# Reshaping a nanobody against a DUF739 domain

An arginine on a target helix stands out at this site, offering both a charged tip and a long stem to pack against. It belongs to a DUF739 domain-containing protein from Eubacteriales, and the binder was a nanobody (VHH).

Target sequence: MNKQLLQSYIVKYDGNQKNLAEALGISLSRLNAKMNCYGGAEFTQSEMAFIKARYGLGDEEFNQIFFANLVS

Starting nanobody: QVQLQESGGGLVQPGGSLRLSCIASGRTDDVDLLGWFRQVPGKERTFVSGINWKRDATYYVNSVKGRFTISRDRAKNTVYLQMNSLKPEDTAVYYCAAHLIRLGKSYWGQGTQVTVSS

The predicted pose of the binder on its target:
């Protein structure tokens, strides 16, 4: 997962991580843990799909955020 | 400023179908994303499907692709979730949600129970 790229979309559309966490229905701590992979925390498929839908991402943008390390 | 009203939940056997409706009223011009989440007791609420108004595009979590279809009635500001081939793991409270991203606001319905049990 490209954390820096995801943060740039968060800032662009939501302004801060708290607003995305609220939209996902999770705590800010929980979102931060997923962003940083703390304690093995990861975004689920449903969370990634929501972020894709929320920010109106196409497949290329989505893959650059969540699967960039797998294709580079 | 957005009110959401869900309907269509119920009890159904595995393999059955239900159609959820969500009517959005109020100031709906600013809605960026309208769709469905679901919550299983003891777990976090998770995204199911949604329509991005700007892209006019539908989105699905992988576990429901091919079984669920989201659609809208533009005249009624209504979003439908057609749920086919239902499985016990689809059992949850389904919430309609409207996200006004530029305004930093999210609105949620009251939830409708969907139970898939033999």
């Amino acid at each position: 997962m490209n954390k820096q790229l995801l943060q740039s979309y968060i800032v662009k559309y939501d302004g801060n991580q708290k607003n995305l966490a609220e939209a996902l229905g999770i705590s800010l701590s929980r979102l931060n843990a997923k962003m940083n992979c703390y304690g093995g925390a990861e975004f689920t498929q449903s969370e990634m799909a929501f972020i894709k839908a929320r920010y109106g991402l196409g497949d290329e943008e989505f893959n650059q955020i969540f699967f960039a390390n797998l294709v580079s | 400023q957005v009110q959401l009203q869900e309907s269509g939940g119920g009890l159904v056997q595995p393999g059955g179908s239900l159609r959820l409706s969500c009517i959005a009223s109020g100031r709906t011009d600013d809605v960026d994303l309208l769709g469905w989440f679901r919550q299983v007791p003891g777990k976090e609420r998770t995204f199911v499907s949604g329509i991005n108004w700007k892209r006019d595009a539908t989105y699905y979590v992988n576990s429901v692709k091919g079984r669920f279809t989201i659609s809208r009635d533009r005249a009624k500001n209504t979003v439908y979730l057609q749920m086919n081939s239902l499985k016990p793991e689809d059992t949850a409270v389904y919430y309609c949600a409207a996200h006004l991203i530029r305004l930093g606001k999210s609105y949620w319905g009251q939830g409708t129970q969907v139970t898939v049990s033999s």

All structures here were computed, so read every effect on binding as a prediction rather than a measurement. Numbering is sequential along each chain, with no antibody scheme. Each mutant was compared with the parent sequence, meaning the best design up to that point.

## The face around the target's Phe50 and Ala53

The first mutant combined Y59S and I101L, and its predicted binding was weaker. In the parent, CDR2's Tyr59 lay against the target's Lys52 and Ala53 and hydrogen-bonded to the Leu57 backbone, while CDR3's Ile101 touched target Tyr13 and Arg54. The mutant could not be placed reliably. Serine is probably too short to replace tyrosine, though either change could have been responsible.

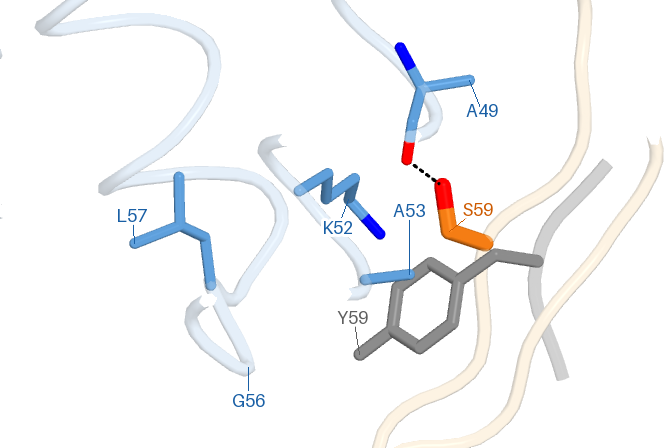
Y59S beside target Lys52, Ala53 and Leu57, with the old side chain gray, the new one orange and target residues blue. Only one of the repeated predictions is pictured each time, with dashes for its possible hydrogen bonds; a bond that most other predictions lack is treated as absent in the text.

L33P with S106E was expected to hurt badly. Leu33 in CDR1 had covered the target's Phe50, Ala53 and Arg54, whereas Ser106 only grazed target Ala23. No dependable complex emerged, but proline plausibly sacrificed that coverage and strained the backbone.

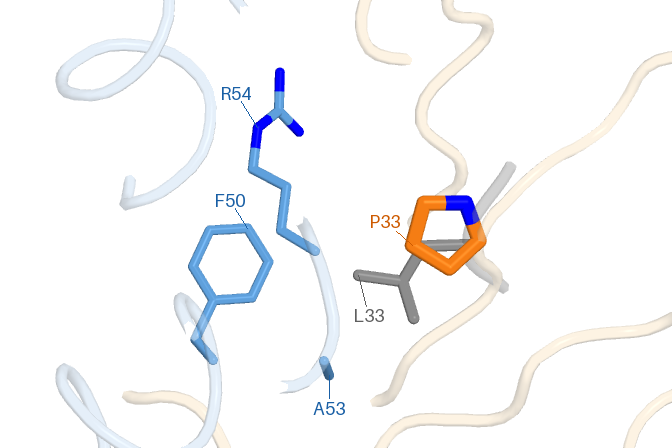
L33P overlaid on the parent's pose, near target Phe50, Ala53 and Arg54.

W53V plus H99L scored far below the parent, with an uncertain binding position. Trp53 had no steady contact, but His99 had rested on target Ala23 and Phe50 and hydrogen-bonded to target Arg54. Leucine cannot make that bond, which made it the likelier suspect.

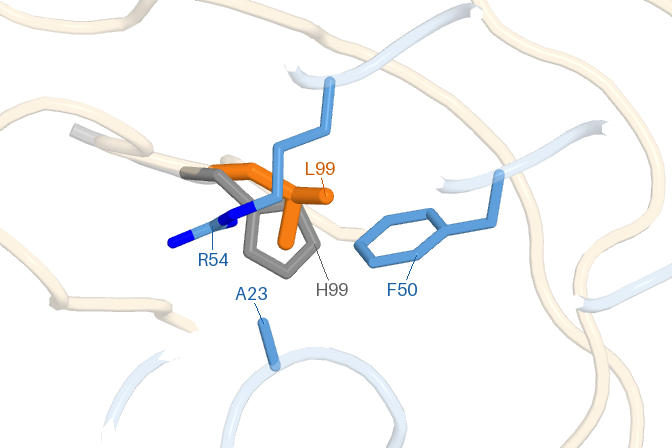
H99L overlaid on the parent's pose, near target Ala23, Phe50 and Arg54.

## CDR3 between the target's Asp14 and Arg54

With H99Y, G104R and S106D, the modelled interface improved, and this mutant became the parent sequence. Tyr99 gave up histidine's contacts with target Ala23 and Phe50 and its bond to Arg54. It now leaned on that arginine and hydrogen-bonded to target Asp14 and the Tyr13 backbone. Where glycine had made no steady contact, Arg104 lay against target Asp14 and bonded to its backbone. Asp106 formed a salt bridge with target Arg54.

Together, these polar contacts apparently outweighed some lost packing, of Leu33 on target Phe50 and Ile101 on target Arg54.

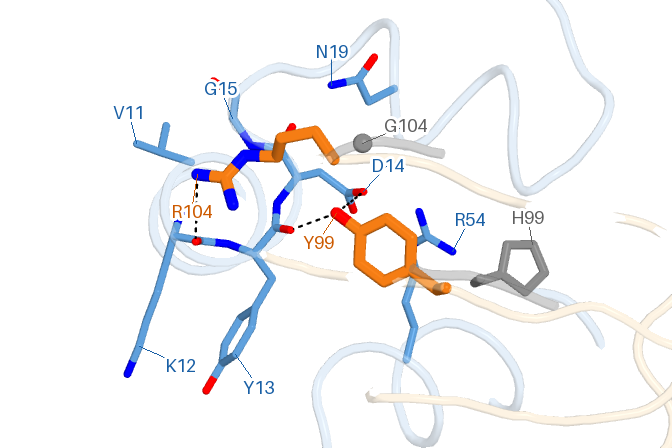
H99Y and G104R among target Tyr13, Asp14, Asn19 and Arg54.

K54R and D106N were expected to enhance affinity, and both were carried forward. Both chains now had an Arg54. Unlike the lysine, which had no steady partner, the binder's new arginine packed against target Tyr13 and hydrogen-bonded to it and to the Tyr55 backbone. Its broad guanidinium group suits such bridging. Asn106 replaced the salt bridge to target Arg54 with a hydrogen bond, so a charge there seemed dispensable. Binder Asn52 also gained a bond to that arginine's backbone, and Tyr99 gained one to target Asn19.

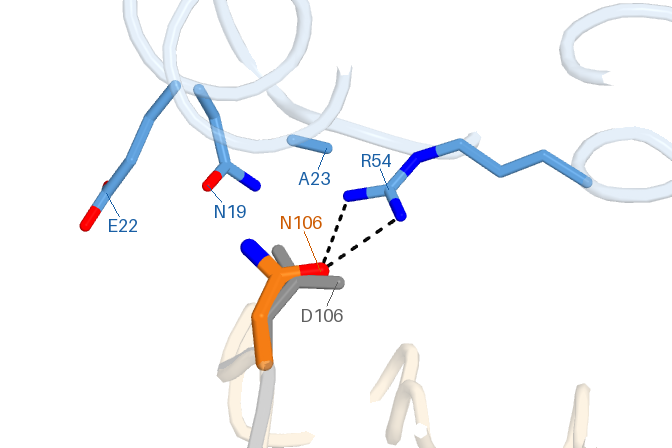
D106N beside target Asn19, Glu22, Ala23 and Arg54.

The mutant carrying Y99D, R104G and N106E scored far below its parent. Asp99 made a salt bridge with target Arg54 but abandoned tyrosine's bonds to Tyr13, Asp14 and Asn19. Gly104 lost hold of the target, Glu106 merely brushed target Glu22 and Ala23, and binder Arg54 lost its hydrogen bonds. A new charge pair evidently could not replace that network.

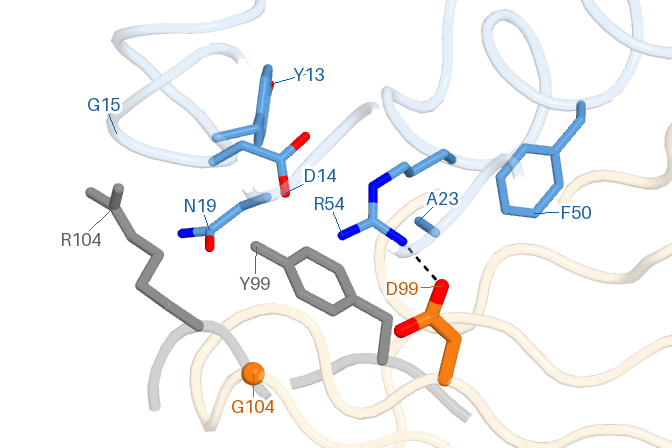
Y99D and R104G near target Tyr13, Asp14, Asn19 and Arg54.

## CDR2 and its neighbors, from the target's Tyr13 to Gly56

For R54M with Y59I, predicted binding was much weaker. Met54 hardly reached target Tyr13 and made neither of arginine's hydrogen bonds. Ile59 still sat against target Lys52 and Ala53, adding Ala49, but lost Gly56 and the bond to the Leu57 backbone. Binder Asn52 shed contacts too. Hydrophobic contact alone seemed a poor substitute along this backbone-rich edge.

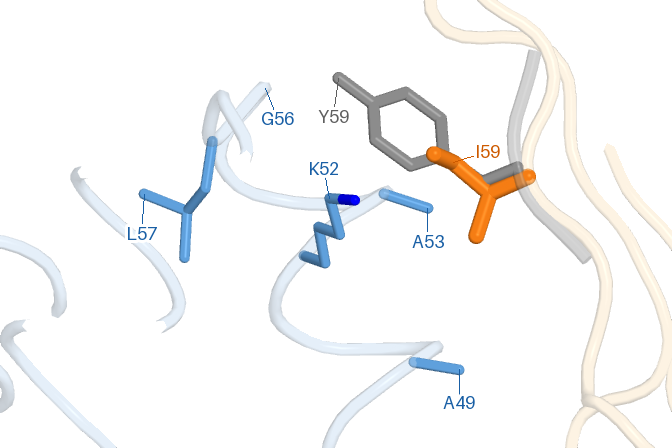
Y59I near target Ala49, Lys52, Ala53, Gly56 and Leu57.

L33N and R54I were predicted to reduce affinity sharply, and left no convincing complex. Asparagine put a polar group where leucine had covered target Ala53 and Arg54. Isoleucine, in turn, could not reproduce the binder arginine's bonds to target Tyr13 and Tyr55. Both mismatches may have contributed.

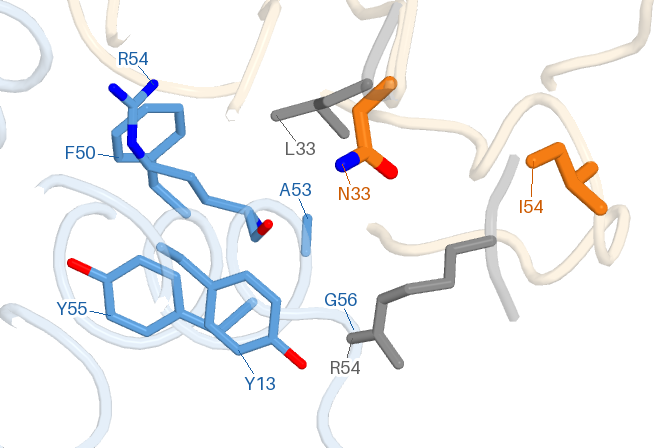
L33N and R54I overlaid on the parent's pose, near target Tyr13, Ala53, Arg54 and Tyr55.

R55K, Y99G and R104N together scored below the parent. Lys55 stayed against target Gly56 but lost arginine's backbone bond there and its salt bridge with Glu61. Gly99 forfeited tyrosine's hydrogen bonds, and binder Arg54 lost its own. Asn104 moved from target Tyr13 and Asp14 to bond with Asn19. That bond, and added packing from binder Leu33, Ile101 and Asn106, may have softened the loss.

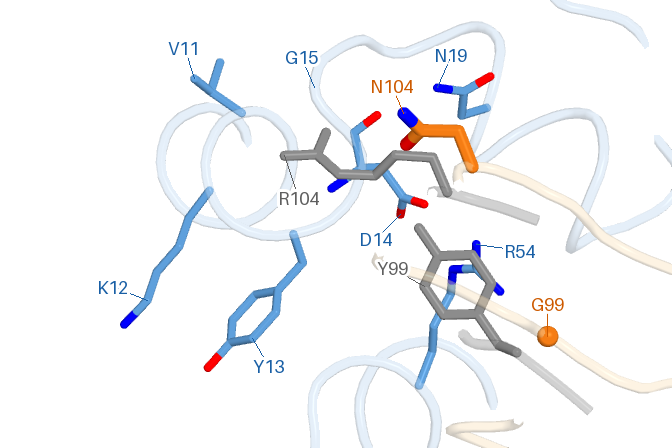
R104N and Y99G near target Tyr13, Asp14, Asn19 and Arg54.

## The loops facing the target's Tyr13, Asp14 and Gly56

The modelled interface deteriorated severely with L33T and R104Y. Threonine offered less nonpolar surface than leucine to target Ala53 and Arg54, and tyrosine removed a positive charge beside target Asp14. With no trustworthy placement, these remained possible explanations only.

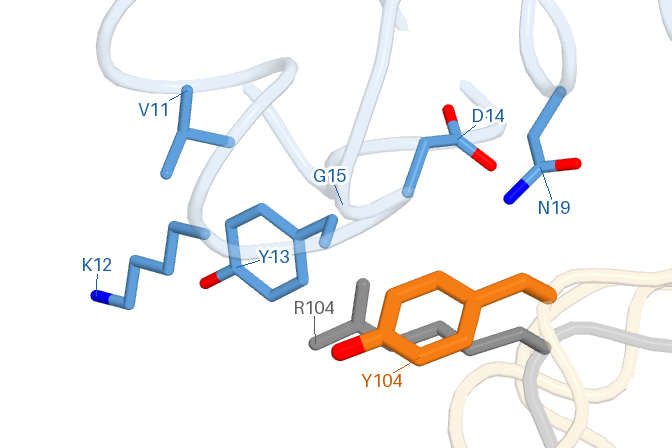
R104Y near target Tyr13, Asp14 and Asn19.

Introducing three leucines, Y59L, I101L and R104L, was expected to hurt greatly. The original residues had bonded to the target's Leu57 backbone, touched Tyr13 and bonded to the Asp14 backbone, respectively. The mutant found no clear position, perhaps because leucine side chains cannot form hydrogen bonds.

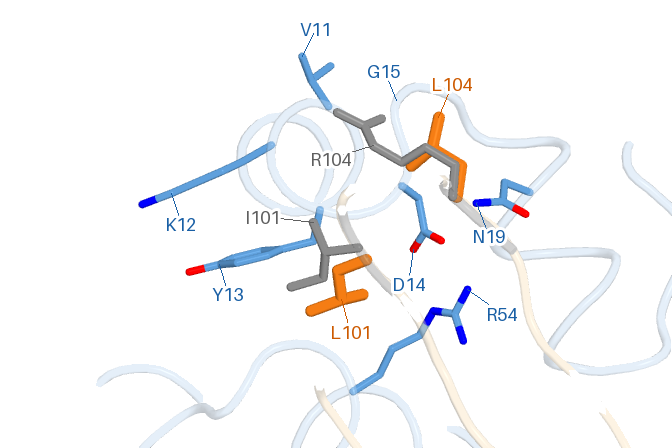
R104L and I101L overlaid on the parent's pose, near target Tyr13, Asp14 and Arg54.

N52W with R55W gave much weaker predicted binding and no reliable arrangement. Asn52 had bonded to the backbone of target Ala53 and Arg54, while Arg55 engaged Gly56 and Glu61. Two bulky indoles probably fitted this close backbone approach poorly, and neither could supply the salt bridge.

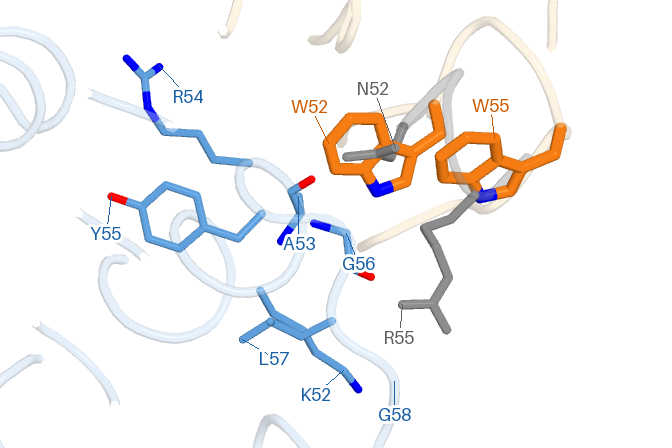
N52W and R55W overlaid on the parent's pose, near target Ala53, Arg54 and Gly56.

I101G and N106Q scored well below the parent. Gln106 kept the bond to target Arg54 and added contact with Ala23, but Gly101 left target Tyr13 almost untouched. Binder Tyr99 lost its bond to target Asn19, and Asn52 its bond to the target Arg54 backbone. Removing isoleucine may have loosened CDR3, although neither change was tested alone.

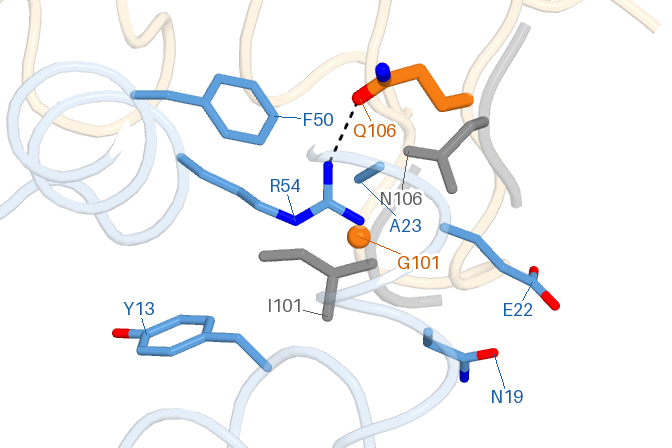
N106Q and I101G near target Tyr13, Ala23 and Arg54.

R104F alone was expected to reduce affinity drastically, and the complex became uncertain. Phenylalanine retained bulk but offered neither a charge near target Asp14 nor a side-chain donor for its backbone. This suggested that size was not what made the arginine useful.

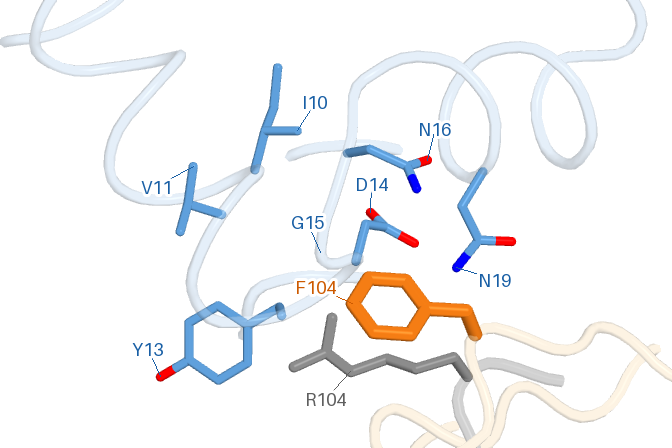
R104F overlaid on the parent's pose, near target Tyr13, Asp14 and Asn19.

## The CDR2 tip and the polar patch around the target's Asp14

With W53V alone, predicted binding was stronger, and this became the parent sequence. Neither tryptophan nor valine made steady target contact, so the contacts did not explain the gain. The result pointed to H99L as the problem in the earlier pairing, although the parent differed.

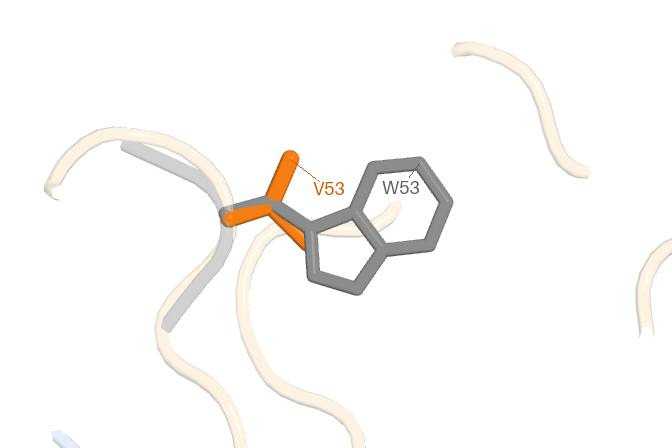
W53V, with no target residue close enough to be drawn.

R54Y, R55K and R104S together scored far below the new parent and yielded no dependable complex. The three binder arginines had engaged target Tyr13, Gly56 and Glu61, and Asp14, respectively. The replacements could all donate hydrogen bonds, but perhaps lacked arginine's reach and geometry.

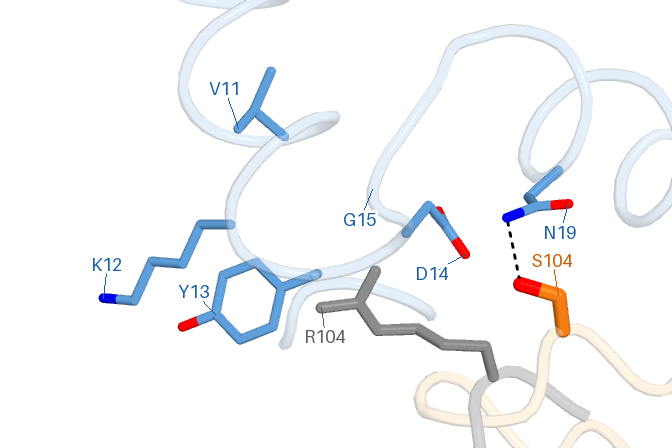
R104S near target Tyr13, Asp14 and Asn19.

The modelled interface deteriorated sharply with R104L alone, leaving the binder's position unresolved. In this parent, Arg104 simply lay against target Asp14, without the earlier backbone bond. As with phenylalanine, a nonpolar group appeared ill-suited to that acidic neighbor.

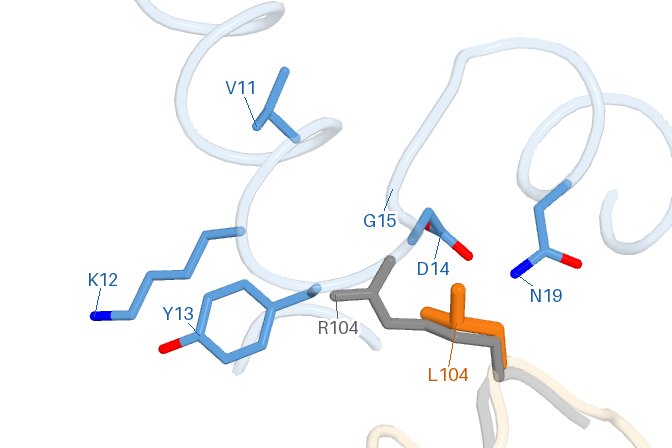
R104L overlaid on the parent's pose, near target Tyr13, Asp14 and Asn19.

R54K, Y99F and N106D were expected to hurt substantially, and no reliable placement emerged. The first and third restored residues from an earlier parent, at positions bonding to target Tyr13 and Arg54. Phe99 was new and lacked the hydroxyl that presumably linked tyrosine to target Tyr13, Asp14 and Asn19. That loss was a plausible cause, but it was not isolated.

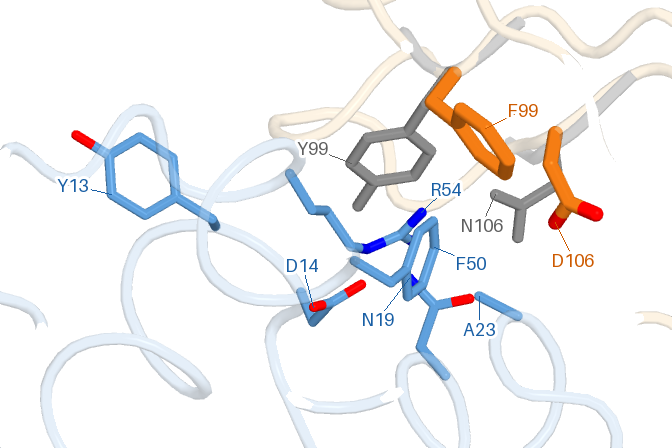
Y99F and N106D overlaid on the parent's pose, near target Tyr13, Asp14, Asn19 and Arg54.

## The whole interface

The best design carried W53V, K54R, H99Y, G104R and S106N. It scored far above the starting nanobody, with moderate confidence in its modelled interface.

Final nanobody: QVQLQESGGGLVQPGGSLRLSCIASGRTDDVDLLGWFRQVPGKERTFVSGINVRRDATYYVNSVKGRFTISRDRAKNTVYLQMNSLKPEDTAVYYCAAYLIRLRKNYWGQGTQVTVSS

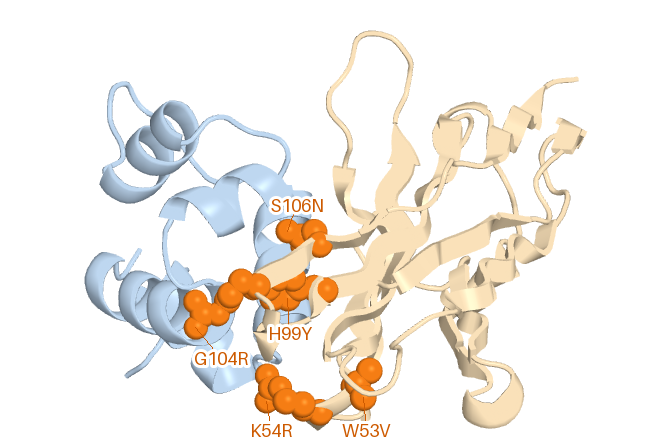
The final complex, with the target pale blue, the binder pale orange and side chains that differ from the start as orange spheres.

The predictions favor a hydrophobic center bordered by long polar side chains. Binder Leu33 and the untested framework residues Phe37 and Phe47 covered the target's Ala49, Phe50, Ala53 and Arg54. In CDR2, the models favor compact Asn52 and Tyr59 for bonding to target backbone, Arg54 against target Tyr13, and Arg55 toward target Gly56 and Glu61. Valine was preferred to tryptophan at position 53, for unclear reasons.

In CDR3, they favor Tyr99 reaching target Tyr13, Asp14 and Asn19, with Ile101 against Tyr13, Arg104 beside Asp14 and Asn106 bonding to target Arg54. The clearest thing to avoid is a hydrophobic replacement at binder position 104. Evidence from combined changes also argues against stripping hydrogen-bonding groups from positions 54, 59 and 99, shrinking Leu33 or Ile101, or crowding positions 52 and 55 with large rings.